The target is a Uma2 family endonuclease from Streptomyces kanamyceticus.

Target sequence: MTAQRQVHRQITHDIADQLRLKYPEKSPTSDRHIDFPGYMNTFVPDVVAVREGKAPAPNGRWRYADIDLVVEVPCDSTAHYDYGPKLHAYATAEVPLYFIADPTSAKCHLFSHPKDGDYRRRLTVAFGLDVDLAAAPIGLVLKTEDFPRD

Starting binder sequence: NRNERFYRFRVVVDEDDDDEDNIVEVFIKVFIEGGELFVIVVIYAPPGPKVNKEANRIARRIVRAAEKADEEVEITIPIPKTKADFERAVRRV

Structure prediction before any mutation:
């Protein structure tokens, strides 16, 4: 297992564990394909927080309208998708919060206020600073001090 | 005209201990570009749980204030690891 893959997994699990305290069932998982609006925009995000009381569609996939938060932890070779096509797909789907934890730069990016296929607000903070997700219905302050970095 | 504002200040975390290890240093640049509000907050805190907690408190307050001020905002908060890196970052903004 590469060091980058270990870092990716550790950050992903850390975020999922923190979200699980607020969304104990069905929410912080990356095991399902989600069909986002647009042509060929089916993704499996690294972490997803699904709105309380929602169930997957009959085909086993989450409905994009029920998602409160998408999280991506980029790998070097695919990072451009997280900052480009995926970001625009999530904004078009009106996902309220999109969070990127980028271990290469040791920075977090929180995108909010989706409108017209983009996010109107962007917060960029170094690993080690808290990220306040309370502006959306999640009600969690995310701790990043233990995120590994290169 | 003048779309830029700068602020610089220091916060003493423990009034009974004014050692440099108990001081958080903050620099803020605020500007408007293309109709969007930009806020850059450079925070240096030496290692330690009290100063880290204060740095987080400061960062959260500034983020809330900036988001209250404008619907379209980009906020960037670098955390230099050393005082020298802080001074370098301040000179570059």
């Amino acid at each position: 297992m590469t060091a980058q893959r270990q870092v990716h997994r550790q950050i992903t699990h850390d975020i999922a564990d923190q979200l699980r305290l607020k969304y104990p069932e069905k929410s912080p998982t990356s095991d399902r394909h989600i069909d986002f609006p647009g042509y060929m925009n089916t993704f499996v995000p690294d972490v997803v927080a699904v709105r309380e009381g929602k169930a997957p569609a009959p085909n086993g996939r989450w409905r994009y309208a029920d998602i409160d938060l998408v999280v991506e932890v980029p790998c070097d070779s695919t990072a451009h998708y997280d900052y480009g096509p995926k970001l625009h797909a999530y904004a078009t789907a009106e996902v309220p919060l999109y969070f990127i934890a980028d271990p290469t730069s040791a920075k977090c990016h929180l995108f909010s206020h989706p409108k017209d296929g983009d996010y109107r607000r962007r917060l960029t903070v170094a690993f080690g600073l808290d990220v306040d997700l309370a502006a959306a219905p999640i009600g969690l302050v995310l701790k990043t001090e233990d995120f590994p970095r290169d | 005209n003048r779309n830029e504002r700068f602020y610089r200040f220091r916060v003493v975390v423990d009034e009974d201990d004014d050692d440099e290890d108990n001081i958080v240093e903050v620099f803020i640049k605020v500007f408007i570009e293309g109709g969007e509000l930009f806020v850059i907050v450079v925070i240096y805190a030496p290692p330690g749980p009290k100063v880290n907690k204060e740095a987080n408190r400061i960062a959260r307050r500034i983020v809330r204030a900036a988001e209250k001020a404008d619907e379209e905002v980009e906020i960037t908060i670098p955390i230099p690891k050393t005082k020298a890196d802080f001074e370098r970052a301040v000179r570059r903004v």

Every structure and every statement about binding below comes from computation, and none has been measured experimentally.

Trial 1 applies N56F/T76Y/K81E to the starting design, and predicted affinity falls sharply. In the starting binder, Asn56 on the helix rests against target Leu129 and Asp130 and hydrogen-bonds to the Asp130 backbone. Binder Thr76, on a strand, touches target Thr124, and binder Lys81, in a loop, lies near the like charge of target Arg149. The variant cannot be placed reliably on the target, so its contacts are unknown. Phenylalanine cannot make the asparagine's hydrogen bond, which is a possible cause, but the mutations are not separated. The starting design remains the incumbent.

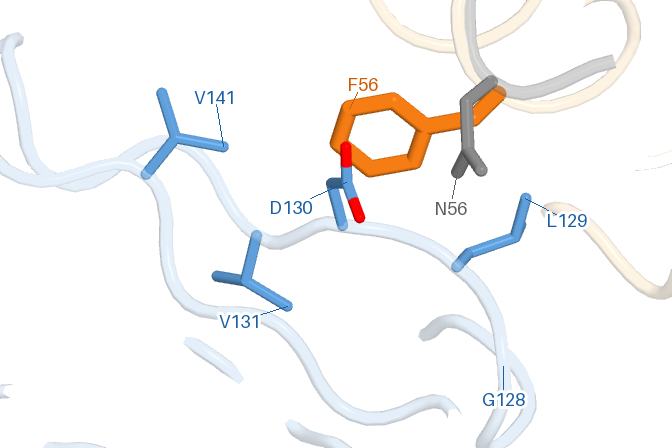
N56F, with the variant laid onto the earlier pose, showing the old side chain in gray, the new one in orange, and target residues including Leu129 and Asp130 in blue. Each close-up shows one of several predicted models, with close polar atoms joined by dashes; the description keeps to bonds found in a majority of the models.

Trial 2, A55S/E71K/I77T, is predicted to be very harmful. In the incumbent, helix residue Ala55 has no stable contact, and loop residue Glu71 hydrogen-bonds to target His113 and, through its backbone, to target Arg121. Binder Ile77 pairs its backbone with target Thr124 and Ala126 while its side chain covers target Leu123, Val125 and Leu129. No dependable binding mode emerges for the variant. A polar threonine may suit that hydrophobic patch poorly, and a lysine may be repelled by the nearby arginines.

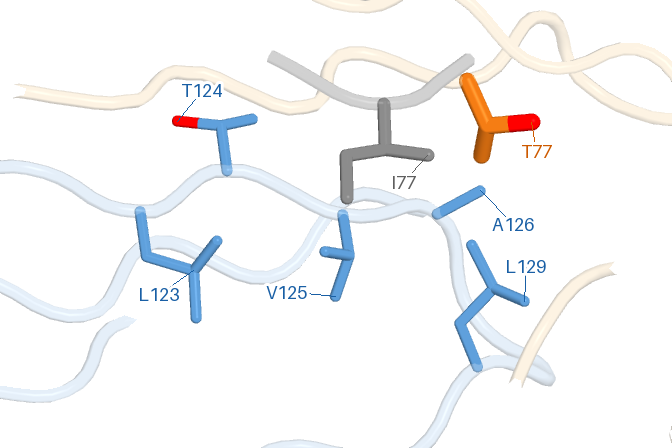
I77T, shown with target Leu123, Val125 and Leu129.

Trial 3 introduces R60Y/R64I/I75V, and predicted binding is much weaker. On the incumbent's helix, Arg60 and Arg64 form salt bridges with target Asp130 and Asp132, respectively. Binder Ile75 makes backbone hydrogen bonds with target Arg122 and Thr124 and leans on target Leu123. The variant sits differently on the target, with no persistent contact at any mutated position. Lost charge pairing and a smaller strand side chain could both contribute.

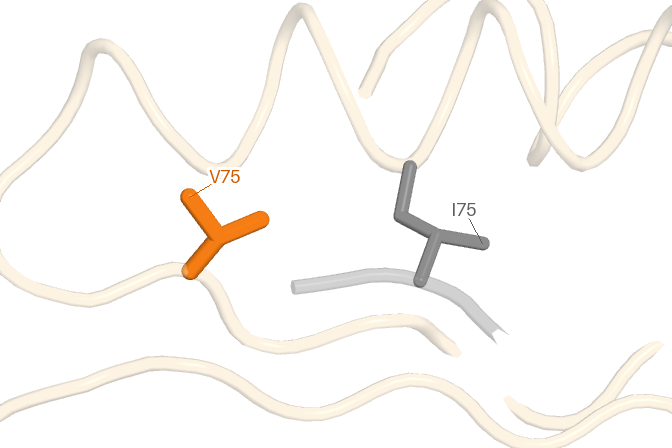
I75V, with the old binder laid onto the new pose and no target residue close enough to draw.

Trial 4 makes the single mutation N52L, and predicted affinity rises. Asn52, on the binder helix, has no stable contact, whereas leucine grazes target Gly128 and Glu145. Binder Arg60 also comes to rest against target Val141. The leucine's contacts are slight, so the benefit may partly reflect its greater preference for helices or a small shift in how the helix sits. This variant becomes the incumbent.

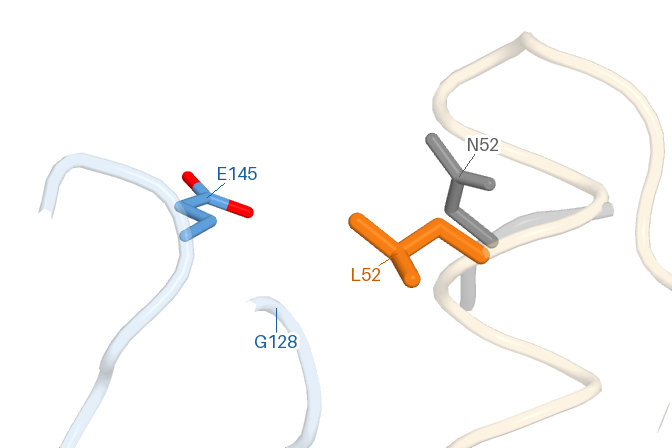
N52L, shown with target Gly128 and Glu145.

Trial 5 adds E67Y/D70S/E71D, and the predicted effect is positive. At binder helix position 67, tyrosine keeps the glutamate's packing and backbone hydrogen bond with target Arg121. In the following loop, Ser70 likewise preserves a backbone hydrogen bond to that arginine. Binder Glu71 has a salt bridge with target Arg120 and a backbone hydrogen bond to Arg121, while its replacement, Asp71, forms a salt bridge with target Arg121 and touches target His113.

Elsewhere, binder Arg60 leaves target Asp132 and Val141 for a salt bridge with Asp130, and binder Ile77 picks up contact with target Leu123. A better fit around target Arg121 is a reasonable inference, although this trial alone cannot divide the credit. All three mutations are carried forward.

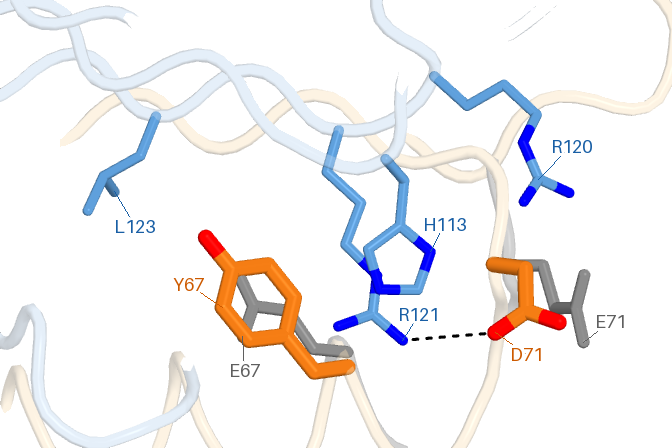
E71D and E67Y, shown with target His113, Arg120, Arg121 and Leu123.

Trial 6 tests E72D, which leaves predicted affinity about the same. Glu72 on the binder strand lies against target Arg120, and aspartate keeps that contact while adding a salt bridge. Ion pairs exposed to water often yield little net energy, which may apply here. The incumbent is retained.

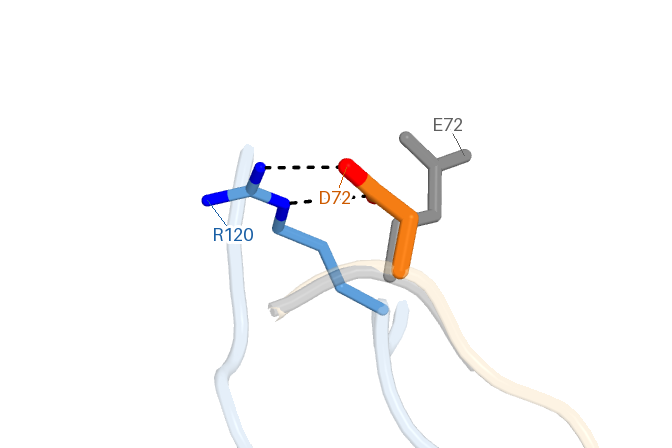
E72D, shown with target Arg120.

Trial 7, V73T, is predicted to be harmless but brings no gain and is not adopted. Both residues at this binder strand position make backbone hydrogen bonds with target Arg120 and Arg122. Threonine gives up the valine's packing against target Arg121, and binder Ile77 loses touch with target Leu123. The result suggests that backbone pairing matters more than hydrophobicity at position 73, with either beta-branched residue supporting the strand.

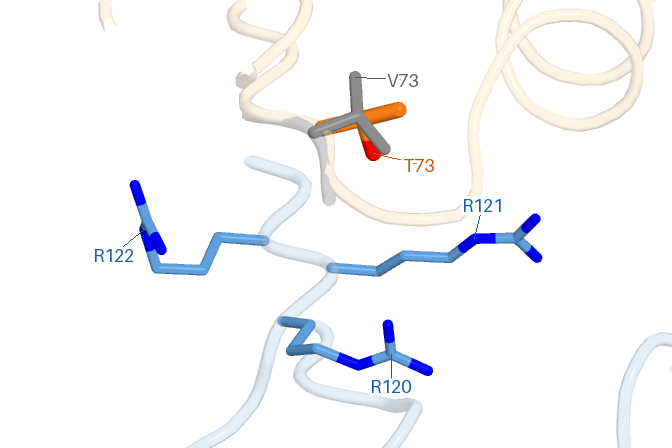
V73T, shown with target Arg120, Arg121 and Arg122.

Trial 8 introduces A55I, and the predicted effect is neutral. Alanine on the binder helix only brushes target Leu129, and the larger isoleucine does no more, so the added bulk apparently finds nothing to fill. Binder Ser70 loses its backbone hydrogen bond to target Arg121 without evident cost. The incumbent keeps Ala55.

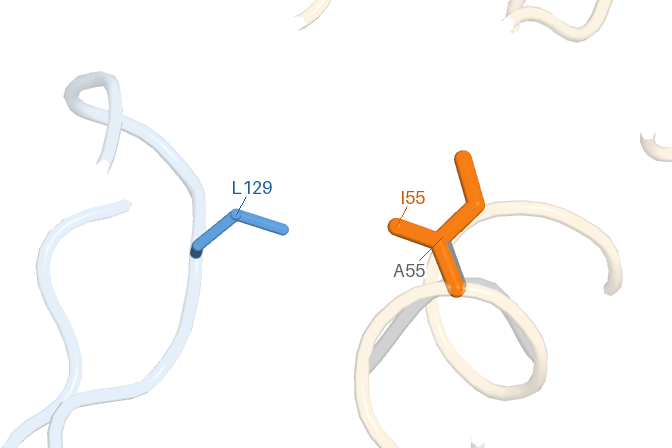
A55I, shown with target Leu129.

Trial 9 combines V12P/E72D/P78A, and the variant is expected to be a stronger binder. Binder Asp72 again adds a salt bridge to its packing against target Arg120. Binder positions 12, in the first strand, and 78, in the target-facing strand, make no lasting target contact before or after. Binder Ile77, however, gains a backbone hydrogen bond with target Ala126, present in the starting design but missing from the incumbent. Because E72D alone is neutral, the gain probably involves at least one of the other mutations. Replacing Pro78 may let the end of the strand pair more regularly, but no variant isolates this. The triple mutant becomes the incumbent.

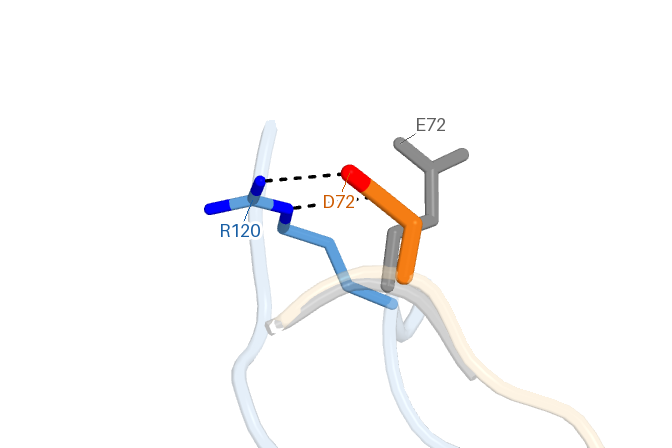
E72D, shown with target Arg120.

Trial 10 makes the reversion Y67E, and predicted binding is weaker. Both binder residues lie against target Arg121 and hydrogen-bond to it through the backbone, so the contacts do not explain the difference. The comparison does isolate a preference for tyrosine over glutamate, perhaps because an aromatic ring offers the arginine a broader surface or a cation–pi interaction. Tyr67 stays.

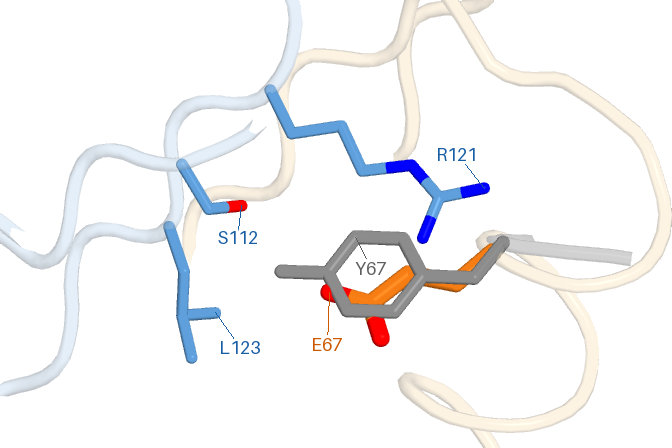
Y67E, shown with target Ser112, Arg121 and Leu123.

Trial 11 tests S70Y, with essentially no change in predicted binding. Tyrosine in the binder loop keeps the serine's backbone hydrogen bond to target Arg121. Binder Asp71 gains a backbone hydrogen bond to the same arginine, while binder Val73 stops packing against it. A contact made through the main chain may explain why such different side chains are tolerated. The incumbent is unchanged.

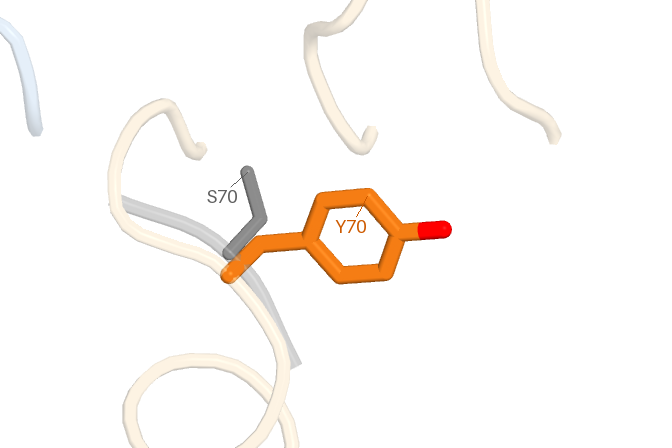
S70Y, with no target residue near enough to be drawn.

Trial 12 applies N56L/D71Q/E74M, and the predicted effect is strongly negative. Leucine at binder position 56 loses the asparagine's packing and hydrogen bonds with target Asp130 and only skims target Leu129. Binder Gln71 still touches target Arg120 but lacks the aspartate's salt bridge with Arg121. On the binder strand, Met74 lies against target Arg122 as glutamate does.

Further losses spread along the interface: binder Val63 parts from target Leu123, and binder Ser70 and Ile77 lose their backbone hydrogen bonds to target Arg121 and Ala126, respectively. Removing polar anchors at both ends of the site is a plausible cause, though their shares are unknown. The variant is discarded.

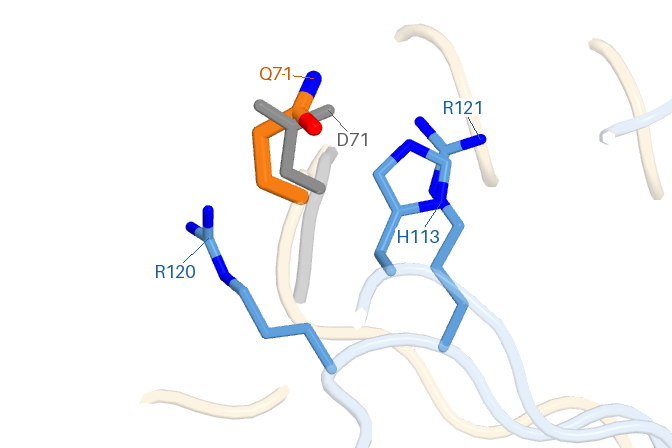
D71Q, shown with target His113, Arg120 and Arg121.

Trial 13, V63M/D71Q/I77V, is expected to give a weaker binder. Methionine at binder helix position 63 maintains the valine's contact with target Leu123. Binder Gln71 stays against target Arg120 and trades the Arg121 salt bridge for a hydrogen bond to target His113. Binder Val77 preserves the strand pairing and the contacts with target Val125 and Leu129 but no longer reaches Leu123. Binder Ser70 also loses its hydrogen bond to target Arg121. The missing charge and reduced hydrophobic coverage may each matter, and the incumbent stands.

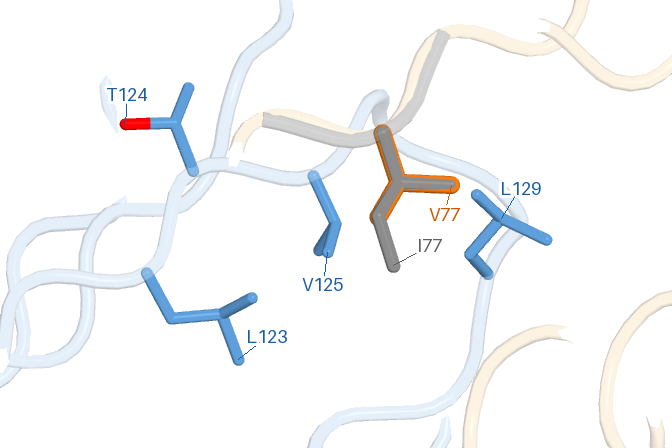
I77V, shown with target Leu123, Thr124, Val125 and Leu129.

Trial 14 introduces L52M, and predicted affinity holds about level. Leu52 on the incumbent's helix lightly touches target Gly128, Leu129 and Glu145, while methionine grazes only Gly128. Both residues are nonpolar and favor helices, so these shared properties may count for more than any particular contact. Leucine is retained.

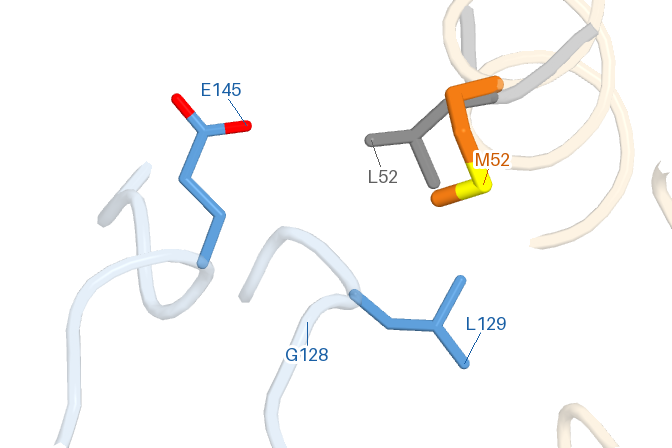
L52M, shown with target Gly128, Leu129 and Glu145.

Trial 15 combines P12R/S70D/E74P, and predicted affinity falls steeply. Binder position 12 still has no stable target contact, and Asp70 lacks the serine's backbone hydrogen bond to target Arg121. Binder Pro74 touches target Arg122 as glutamate does, but neighboring Val73 loses its backbone pairing with target Arg120 and Arg122 and its packing against Arg121. A salt bridge gained between binder Arg64 and target Asp132 does not compensate. Proline fits poorly within a paired strand, and the starting design accommodates Asp70, so E74P is the likeliest cause, although it is not tested alone.

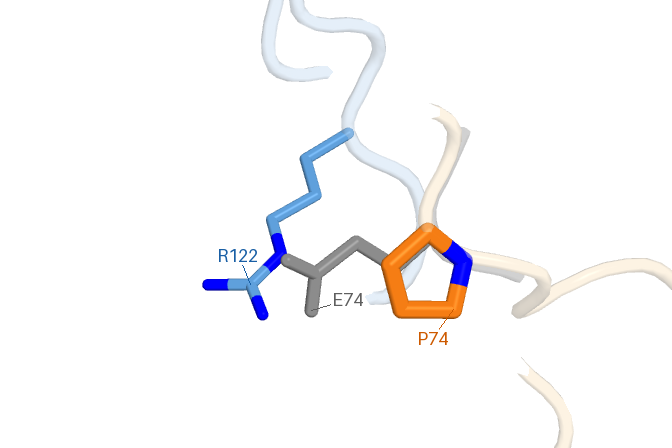
E74P, shown with target Arg122.

The best design overall is the incumbent from trial 9, which carries V12P/N52L/E67Y/D70S/E71D/E72D/P78A. Its predicted binding is far stronger than that of the starting design, and its interface is modelled with confidence.

Final binder sequence: NRNERFYRFRVPVDEDDDDEDNIVEVFIKVFIEGGELFVIVVIYAPPGPKVLKEANRIARRIVRAAYKASDDVEITIAIPKTKADFERAVRRV

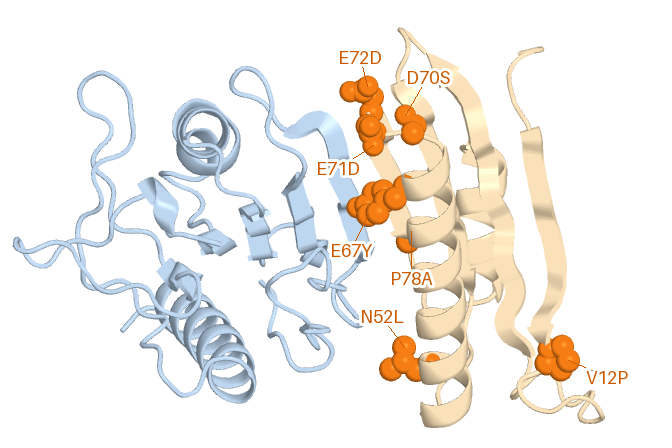
The whole final complex, with the target in pale blue, the binder in pale orange, and side chains that differ from the start as orange spheres.

The predictions favor a binder that pairs a strand with target residues Arg120 to Ala126, here through the backbones of binder Val73, Ile75 and Ile77. Beta-branched side chains appear to suit these positions, and position 73 accepts threonine. Binder Ile75, Ile77 and Ile79, together with Val63 on the helix, provide nonpolar cover for target Leu123, Val125 and Leu129.

Around target Arg120 and Arg121, the favored binder has tyrosine at 67 and acidic residues at 71 and 72, while position 70 accepts serine or tyrosine. At the other end of the site, target Asp130 is met by hydrogen bonds from binder Asn56 and a salt bridge from binder Arg60. Leucine or methionine suits binder position 52 at the rim.

The predictions disfavor returning binder position 67 to glutamate. On the less direct evidence of combined mutations, they also argue against proline within the pairing strand, smaller or polar residues at 75 and 77, hydrophobic replacements for Asn56 or the helix arginines at 60 and 64, and loss of the negative charge at 71.